The target is an ABM domain-containing protein from Pseudomonas. Its site spans helices and neighboring strands, and the binder is an antibody Fv. Every structure and binding outcome here is computed rather than measured.

Target sequence: MLVSAINTVEIHANQGRSNEVGTRLPRMLDVLNSTTPCVAYTFTASKHDNASWIVSGYWQSETQMQAHFSHPELTGFMELLWSGAISHIQFNSFVVDANEVT

Starting design: VH: QVQLVQSGAEVKKPGASVKVSCKAFGYTFTNYFIHWVRQAPGQGLEWVGWINPSWGWKNYAQKFQGRVTMTRDTSISTAYMELSRLRSDDTAVYYCARLSPSNFIPSDGAYWGQGTMVTVSS VL: DIQMTQSPSSVSASVGDRVTIACRASQSVSSWLNWYQQRPGKAPQLLIYAASNLQSGVPSRFSGSGSGTDFTLTINSLQPEDFATYYCQQGRGPQSTFGGGTKLEIK

Predicted structure:
């Protein structure tokens, strides 16, 4: 499977809320993995502070990535912010250039 | 220095559409949501919606659902708001504004465009 | 949508007076509440963010307080440049709303 597009969410939990965030994220990703045509939705937790995560969605096409941005499960990121569970959230997306392998 | 520069004033007839642009300078455009806020003459501020420039993710006030479309072009760091089926009570100054990366709390400042006057008259 | 109710809608005061402006939310916004000043013909300017934090460059005679649903902007010792309109704005999300505004007029 070639990956042509990637979207990311950087998350920082508020003090005392990292367990809540760490429990919520896998559940959200299970839904996204099972209900979208992504190659994968994954996350990486920081080993240094247990309170930071990078969530990544991997896509075969930019069109598929763009279409999923209306997916209702994505509101879960905003719900984490609204509830005060996270203090920082940053959204990014990228198109993967096949020539960058060199 | 952070700056938002909007397109010029518009005069429209009822039933037409208007598209206002907001060009960002002095920061990474995709790191912050852009909000649109309008103000009718002699009236208060009214929130229209926001767009996330990274994802094109958007949210509109219920009053504007079905009439407003927010878009962006990340290659030129520009956000757009289009309002269709214009009525005389859409006459207002339309502002764009940048908030912090966290969407709604401007912990590193709030920056407003200069405003775009849209006049809707017969 | 979260409704924001500002009171009073207008107030007349003199230079040197102390003024308080109230903002009430229809449901809790925690501390995600901002205050703006708008002078005639100008874009709004941020005064207070997250209920009580003074924006850089804003005079210390401005202060904000409150959390949840009830918020207050206080201006101590009014100056001539403070006669403007003041708005609260909830930033909890996913949508945002402004209060109706409070016009502060010279007496």
């Amino acid at each position: 499977m070639l990956v042509s597009a990637i979207n990311t969410v950087e998350i920082h939990a508020n003090q005392g809320r990292s367990n809540e965030v760490g429990t919520r994220l896998p559940r959200m990703l299970d839904v996204l993995n099972s209900t979208t045509p992504c190659v994968a939705y994954t996350f990486t937790a920081s080993k240094h502070d247990n309170a930071s995560w990078i969530v990544s969605g991997y896509w075969q096409s930019e069109t598929q990535m763009q279409a999923h941005f209306s997916h209702p499960e994505l509101t879960g990121f905003m719900e984490l912010l609204w509830s005060g569970a996270i203090s920082h959230i940053q959204f990014n997306s990228f198109v993967v250039d096949a020539n960058e392998v060199t | 220095q952070v700056q938002l520069v909007q397109s010029g004033a518009e005069v429209k007839k009822p039933g037409a559409s208007v598209k206002v642009s907001c060009k960002a300078f002095g920061y990474t455009f995709t790191n912050y949501f852009i909000h649109w806020v309008r103000q009718a003459p002699g009236q208060g501020l009214e929130w229209v919606g926001w767009i996330n420039p990274s994802w094109g993710w958007k949210n509109y006030a219920q009053k504007f659902q079905g009439r407003v479309t927010m878009t962006r072009d990340t290659s030129i760091s520009t956000a757009y708001m289009e309002l269709s089926r214009l009525r005389s009570d859409d006459t207002a100054v339309y502002y764009c504004a940048r908030l912090s990366p966290s969407n709604f709390i401007p912990s590193d400042g709030a920056y407003w465009g200069q405003g775009t006057m849209v006049t809707v008259s017969s | 949508d979260i409704q924001m109710t500002q009171s009073p809608s207008s107030v007349s005061a003199s230079v040197g007076d102390r003024v308080t402006i109230a903002c009430r939310a229809s449901q809790s916004v925690s501390s995600w509440l901002n205050w703006y000043q708008q002078r005639p013909g100008k874009a709004p300017q941020l005064l207070i963010y997250a209920a009580s934090n003074l924006q850089s460059g804003v005079p210390s005679r401005f202060s904000g307080s409150g959390s949840g649903t009830d918020f207050t902007l206080t201006i101590n010792s009014l100056q001539p440049e403070d006669f403007a309109t003041y708005y609260c704005q909830q930033g909890r999300g996913p949508q945002s709303t402004f209060g109706g505004g409070t016009k502060l007029e010279i007496k």

Numbering runs sequentially along each chain. Binder residues carry the label VH or VL, and unlabelled residues belong to the target. The site's helices supply F69, L74, M78, E79, L81 and W82, while its strands supply V9 and the stretch from I89 to S93. The starting design is our first lead.

We begin with VH W55→H and VH P101→D. The tryptophan lies against V9, F69, L74 and F91 and hydrogen-bonds to the N92 backbone; the proline grazes I89 and Q90. The pair is predicted to be very unfavorable for binding. No reliable pose emerges, and either the smaller ring or the added charge could be responsible.

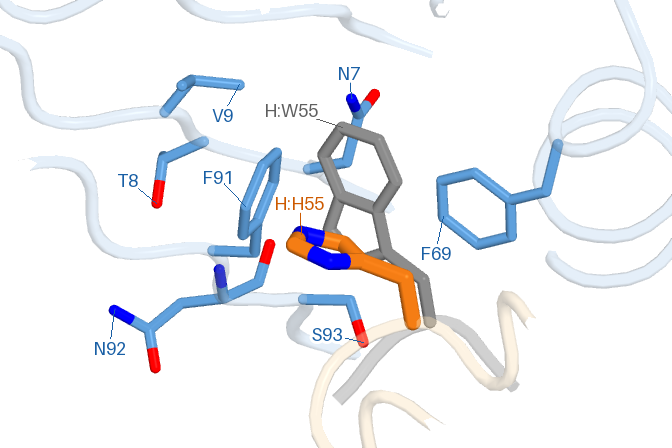
VH W55→H overlaid on the lead's pose near V9, F69 and F91, with the old side chain gray, the new orange and target residues blue. Throughout, dashed lines are the polar contacts of just the one model drawn; a bond that most other predictions lack is treated as absent in the text.

The next candidate combines VH N52→L, VH W55→I and VH F104→N. Besides the tryptophan, this replaces an asparagine resting on F91 and a phenylalanine brushing M78 and W82. The computed verdict is beneficial, making this the current lead. The pose shifts: leucine meets F91, isoleucine meets F69 and F91 through S93, and VH F33 leaves F91. No single replacement can take the credit.

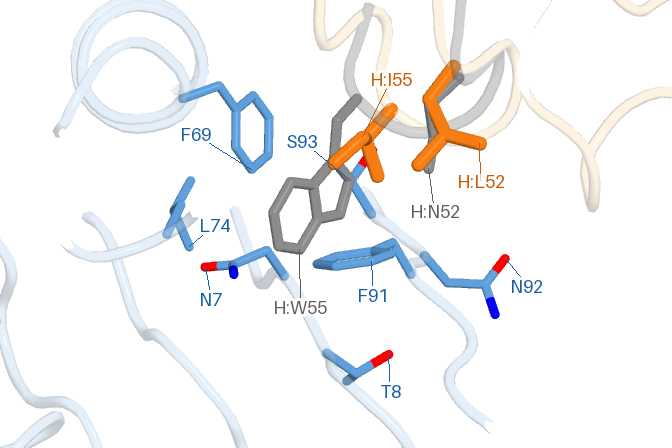
VH W55→I and VH N52→L near F69, F91 and N92.

Now take VH I55→W, VH P101→L, VL S30→T and VL S31→N. The isoleucine sits on F69 and the strand, the proline and VL S30 skim W82, and VL S31 has no steady partner. The candidate wins on predicted affinity and becomes the lead. Tryptophan regains V9, L74 and the N92 hydrogen bond, and VH F33 returns to F91. Fuller packing plausibly contributes.

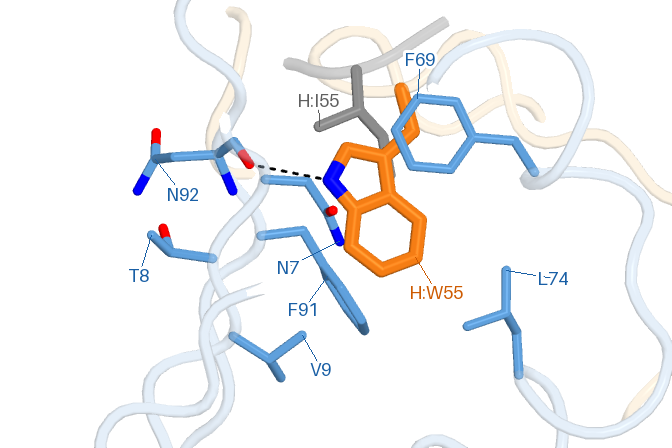
VH I55→W among V9, F69, L74 and F91.

VL N31→S and VL G93→Q alter, respectively, a residue without steady contact and one grazing W82. This binder is predicted to outperform the current lead, and both replacements carry forward. Contacts are essentially unchanged and do not explain the gain.

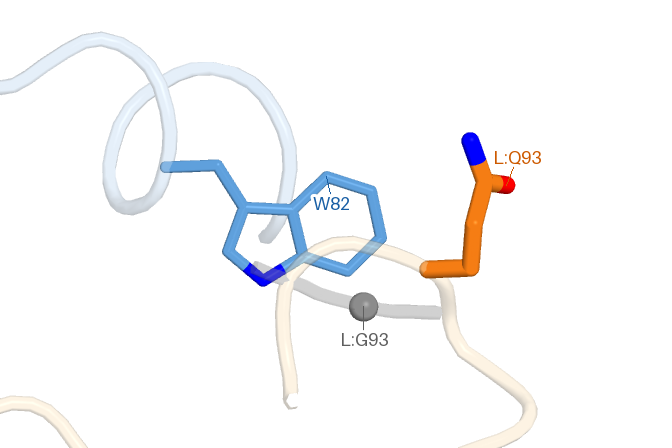
VL G93→Q beside W82.

Consider VH W55→K, VH S102→T and VH N104→L. The tryptophan covers its hydrophobic patch, and the serine brushes M78. The asparagine now lies against L81, H88 and I89 and hydrogen-bonds to the S87 backbone. The set is modelled as strongly unfavorable, with no dependable pose. Placing charged lysine among nonpolar residues is one likely cost.

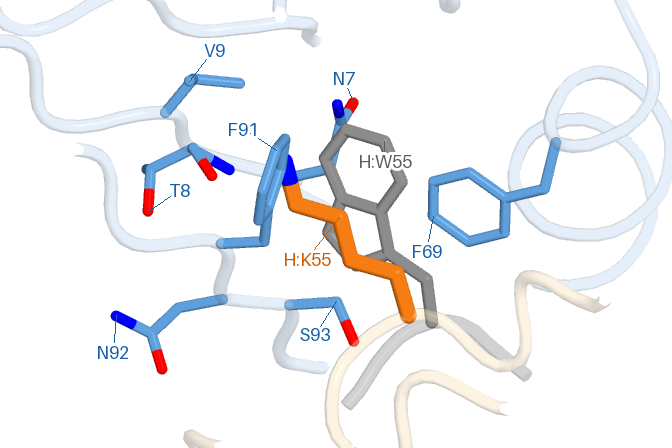
VH W55→K overlaid on the lead's pose near V9, F69 and F91.

Another candidate carries VH W55→I, VL T30→S and VL Q93→G, exchanging the same tryptophan and two residues that skim W82. The predicted verdict is highly detrimental. Isoleucine misses V9, L74 and the N92 bond, and packing on Q90, F91 and L81 is lost elsewhere, suggesting a looser interface.

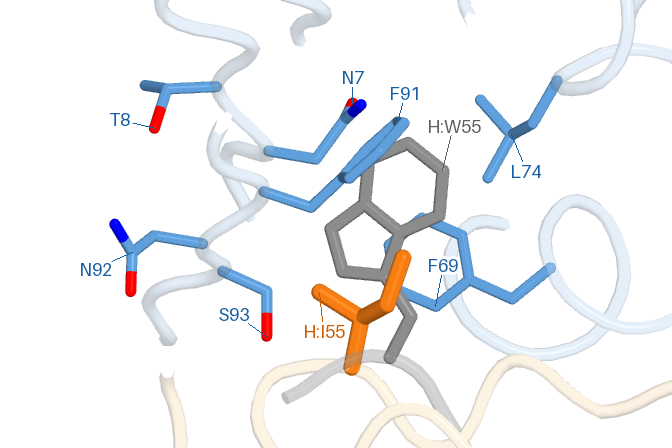
VH W55→I near F69, L74 and F91.

Next come VH W57→T, VH N103→V and VL R92→W. This tryptophan covers L74, T75, M78 and F91, and the asparagine grazes L81. The arginine rests on W82 and hydrogen-bonds to it through its own backbone. The candidate loses heavily on predicted affinity. Without a trustworthy pose, lost helix packing is only a possible cause.

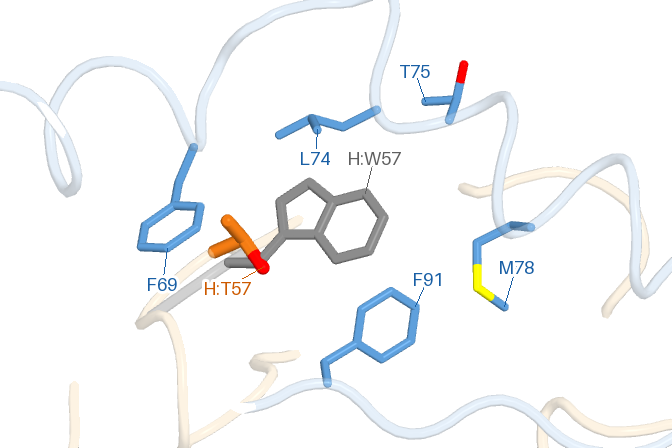
VH W57→T overlaid on the lead's pose near L74, T75 and M78.

VH W55→I alone replaces the ring spanning V9, F69, L74, F91 and N92. The binder is predicted to fall far short of the current lead. Isoleucine keeps F69, F91 and N92 but cannot reach the others or donate a side-chain hydrogen bond. Its earlier success therefore probably came from the accompanying replacements.

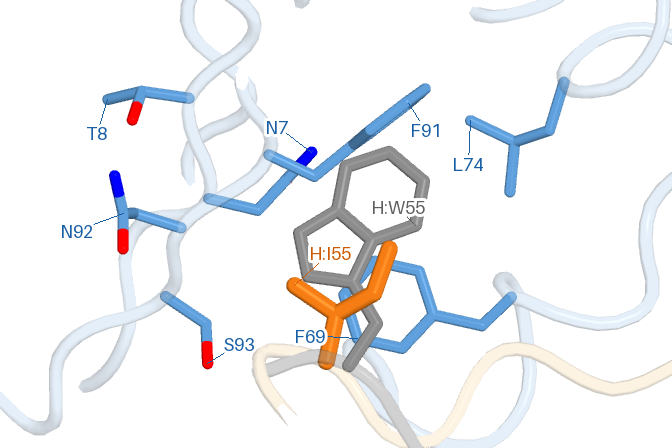
VH W55→I beside F69, F91 and N92.

Now combine VH N31→Q, VH W55→L, VH N104→F and VL P94→R. In that order, the old residues engage Q90, the patch around F69, the S87 region and W82. The combination is computed to be very unfavorable. No convincing pose results, so we cannot apportion blame, though leucine also lacks tryptophan's reach.

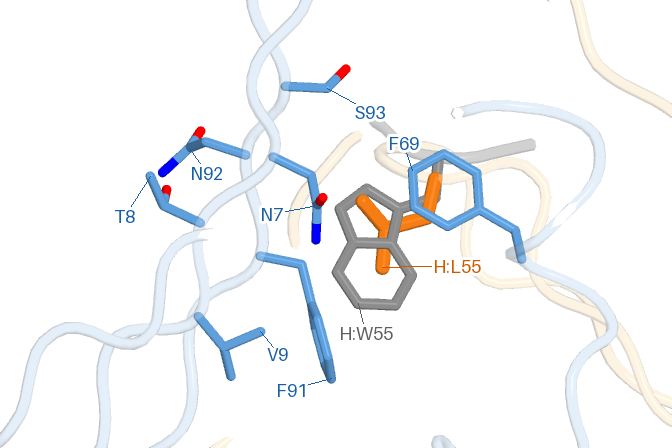
VH W55→L near V9, F69 and F91.

VH L52→I, VH N104→H and VH I105→H change residues that respectively touch F91, bond to S87 and brush H88. The modelled verdict is strongly detrimental. Isoleucine retains F91, but VH H104 only skims the strand and VH H105 has no steady contact. Losing the asparagine's interactions without compensation may explain the drop.

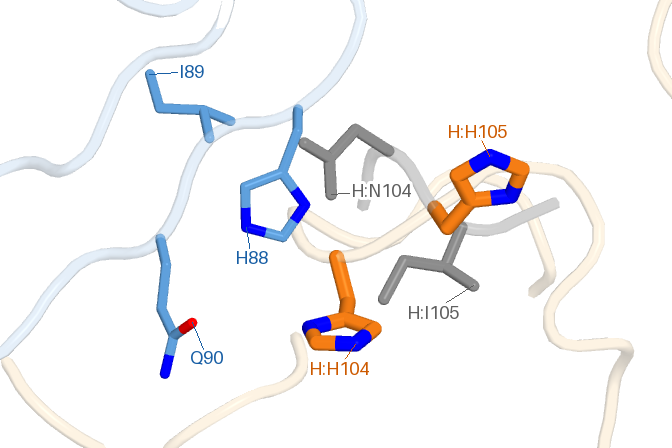
VH N104→H and VH I105→H near H88, I89 and Q90, with the lead overlaid on the new pose.

VH W57→V alone exchanges the ring covering L74, T75, M78 and F91. The candidate loses by a wide margin on predicted affinity and has no reliable pose. Valine is hydrophobic but presumably too small to bridge helix and strand.

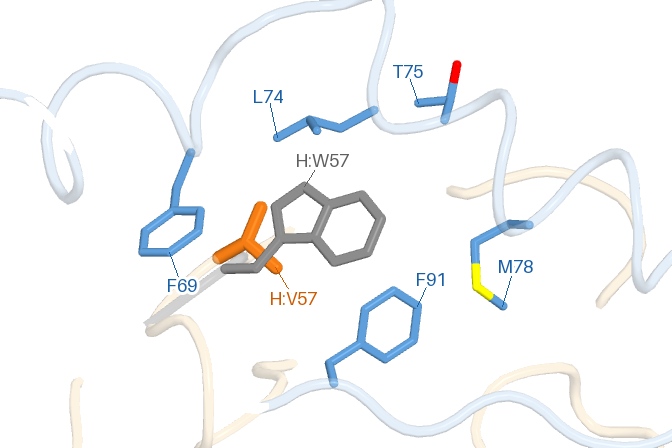
VH W57→V overlaid on the lead's pose near L74, M78 and F91.

Pairing VH W55→I with VL R92→K alters the hydrogen-bond partners of N92 and W82. This binder is expected to underperform the current lead badly. Isoleucine again misses V9 and L74, while lysine hardly reaches W82. Since the isoleucine is costly by itself, the lysine's share is uncertain.

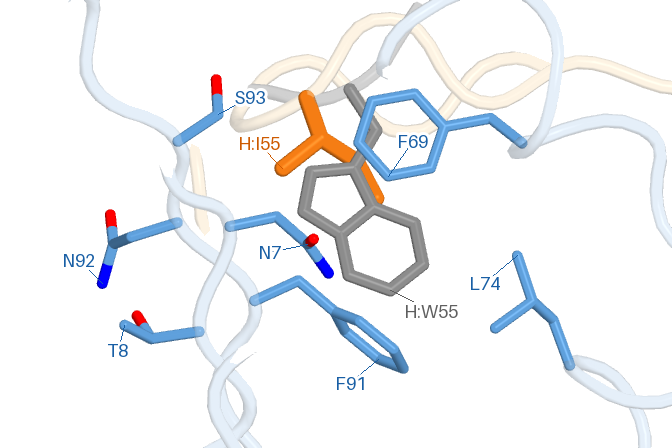
VH W55→I near F69, F91 and S93.

VH W57→F puts a different aromatic ring where tryptophan meets the helix and F91. The replacement is predicted to be very unfavorable. Phenylalanine keeps L74, T75 and M78 but loses F91. The pose shifts, and VH S54 and VH W55 lose their hydrogen bonds to the strand, so the larger ring appears to position the whole loop.

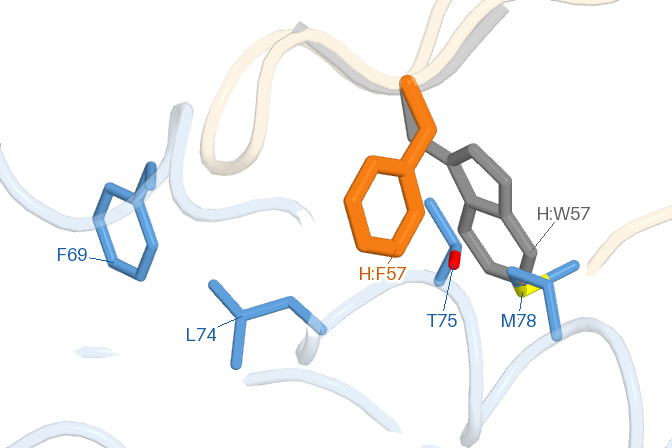
VH W57→F near L74, T75 and M78, with the lead overlaid on the new pose.

Take VH F33→Y, VH N104→M, VL R92→I and VL P94→L together. The phenylalanine touches M78 and F91, the asparagine bonds to S87, and both VL residues rest on W82. The computed verdict is severely detrimental. With no credible pose, contacts cannot identify the cause.

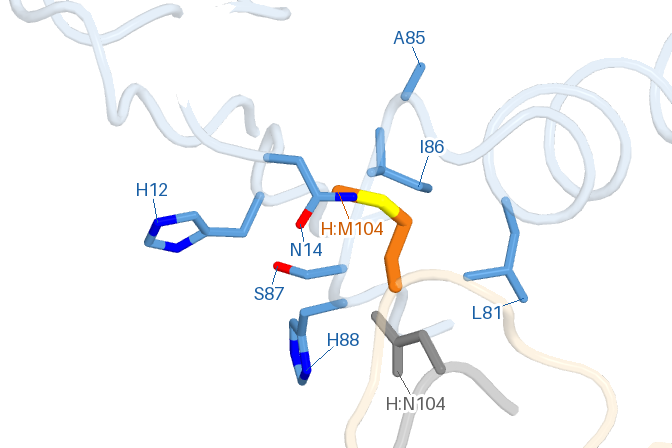
VH N104→M overlaid on the lead's pose near L81, S87 and H88.

VL R92→F alone replaces the arginine lying against W82. The candidate loses on predicted affinity. Phenylalanine only grazes W82 and the backbone hydrogen bond disappears, perhaps because a rigid ring fits less well than arginine's long, flat-tipped chain.

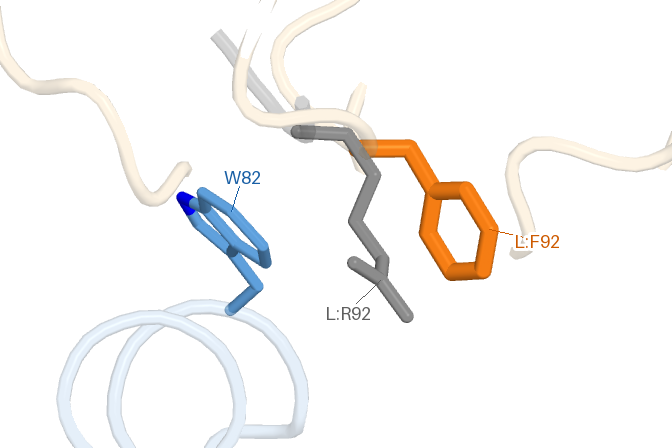
VL R92→F beside W82.

VH N104→W replaces the asparagine that touches L81, H88 and I89 and bonds to S87. The binder is predicted to outperform the current lead and takes its place. Tryptophan settles against M78, L81 and W82, and VL R92 gains a salt bridge to E79. Covering this hydrophobic helix face probably helps repay the lost hydrogen bond.

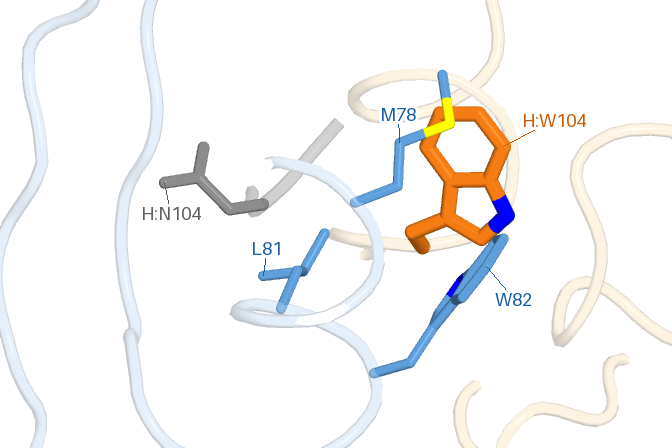
VH N104→W near M78, L81 and W82, with the previous lead overlaid on the new pose.

Now consider VH W55→I, VH W104→N, VH I105→A and VL W32→F. The VH tryptophans cover the F69 and M78 patches, and VH I105 brushes L81 and S87. VL W32 touches L81 and W82 and hydrogen-bonds to the W82 backbone. The set is modelled as strongly unfavorable. Isoleucine misses V9 and L74, asparagine only skims L81, and phenylalanine keeps just its W82 packing. These losses probably add up.

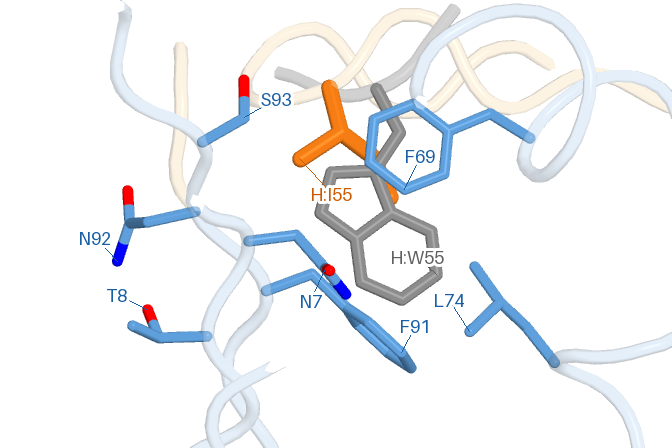
VH W55→I beside F69, F91, N92 and S93.

The best design overall is thus the candidate that introduces VH W104, predicted to bind far better than the start. It differs from the start by VH N52→L, VH P101→L, VH F104→W, VL S30→T and VL G93→Q.

Final design: VH: QVQLVQSGAEVKKPGASVKVSCKAFGYTFTNYFIHWVRQAPGQGLEWVGWILPSWGWKNYAQKFQGRVTMTRDTSISTAYMELSRLRSDDTAVYYCARLSLSNWIPSDGAYWGQGTMVTVSS VL: DIQMTQSPSSVSASVGDRVTIACRASQSVTSWLNWYQQRPGKAPQLLIYAASNLQSGVPSRFSGSGSGTDFTLTINSLQPEDFATYYCQQGRQPQSTFGGGTKLEIK

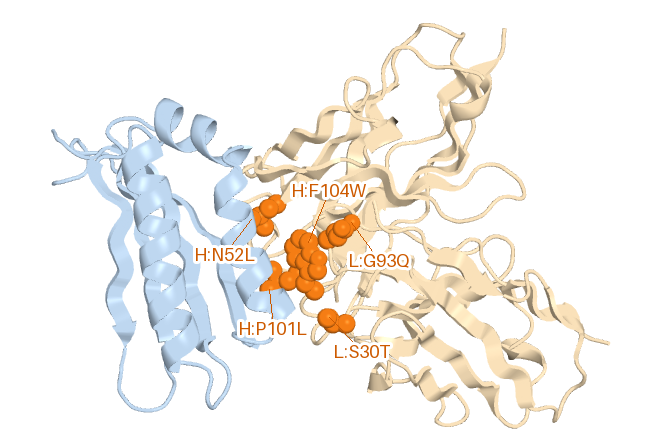
The final complex, target pale blue and binder pale orange, with side chains that differ from the start as orange spheres.

Against this target, the predictions favor broad aromatic packing supported by hydrogen bonds to the target backbone. They want tryptophan at VH 55 to span V9, F69, L74 and F91 and bond to N92, at VH 57 to bridge L74, M78 and F91, and at VH 104 to cover M78, L81 and W82. Arginine is preferred at VL 92, where it reaches E79 and joins VL W32 and VL P94 around W82. Less directly tested are VH F33 and VH L52, which press on F91, and the polar VH N31 and VH S54, which bond to the strand.

The clearest things to avoid are phenylalanine at VL 92 and smaller side chains at VH 55 or VH 57, even hydrophobic ones.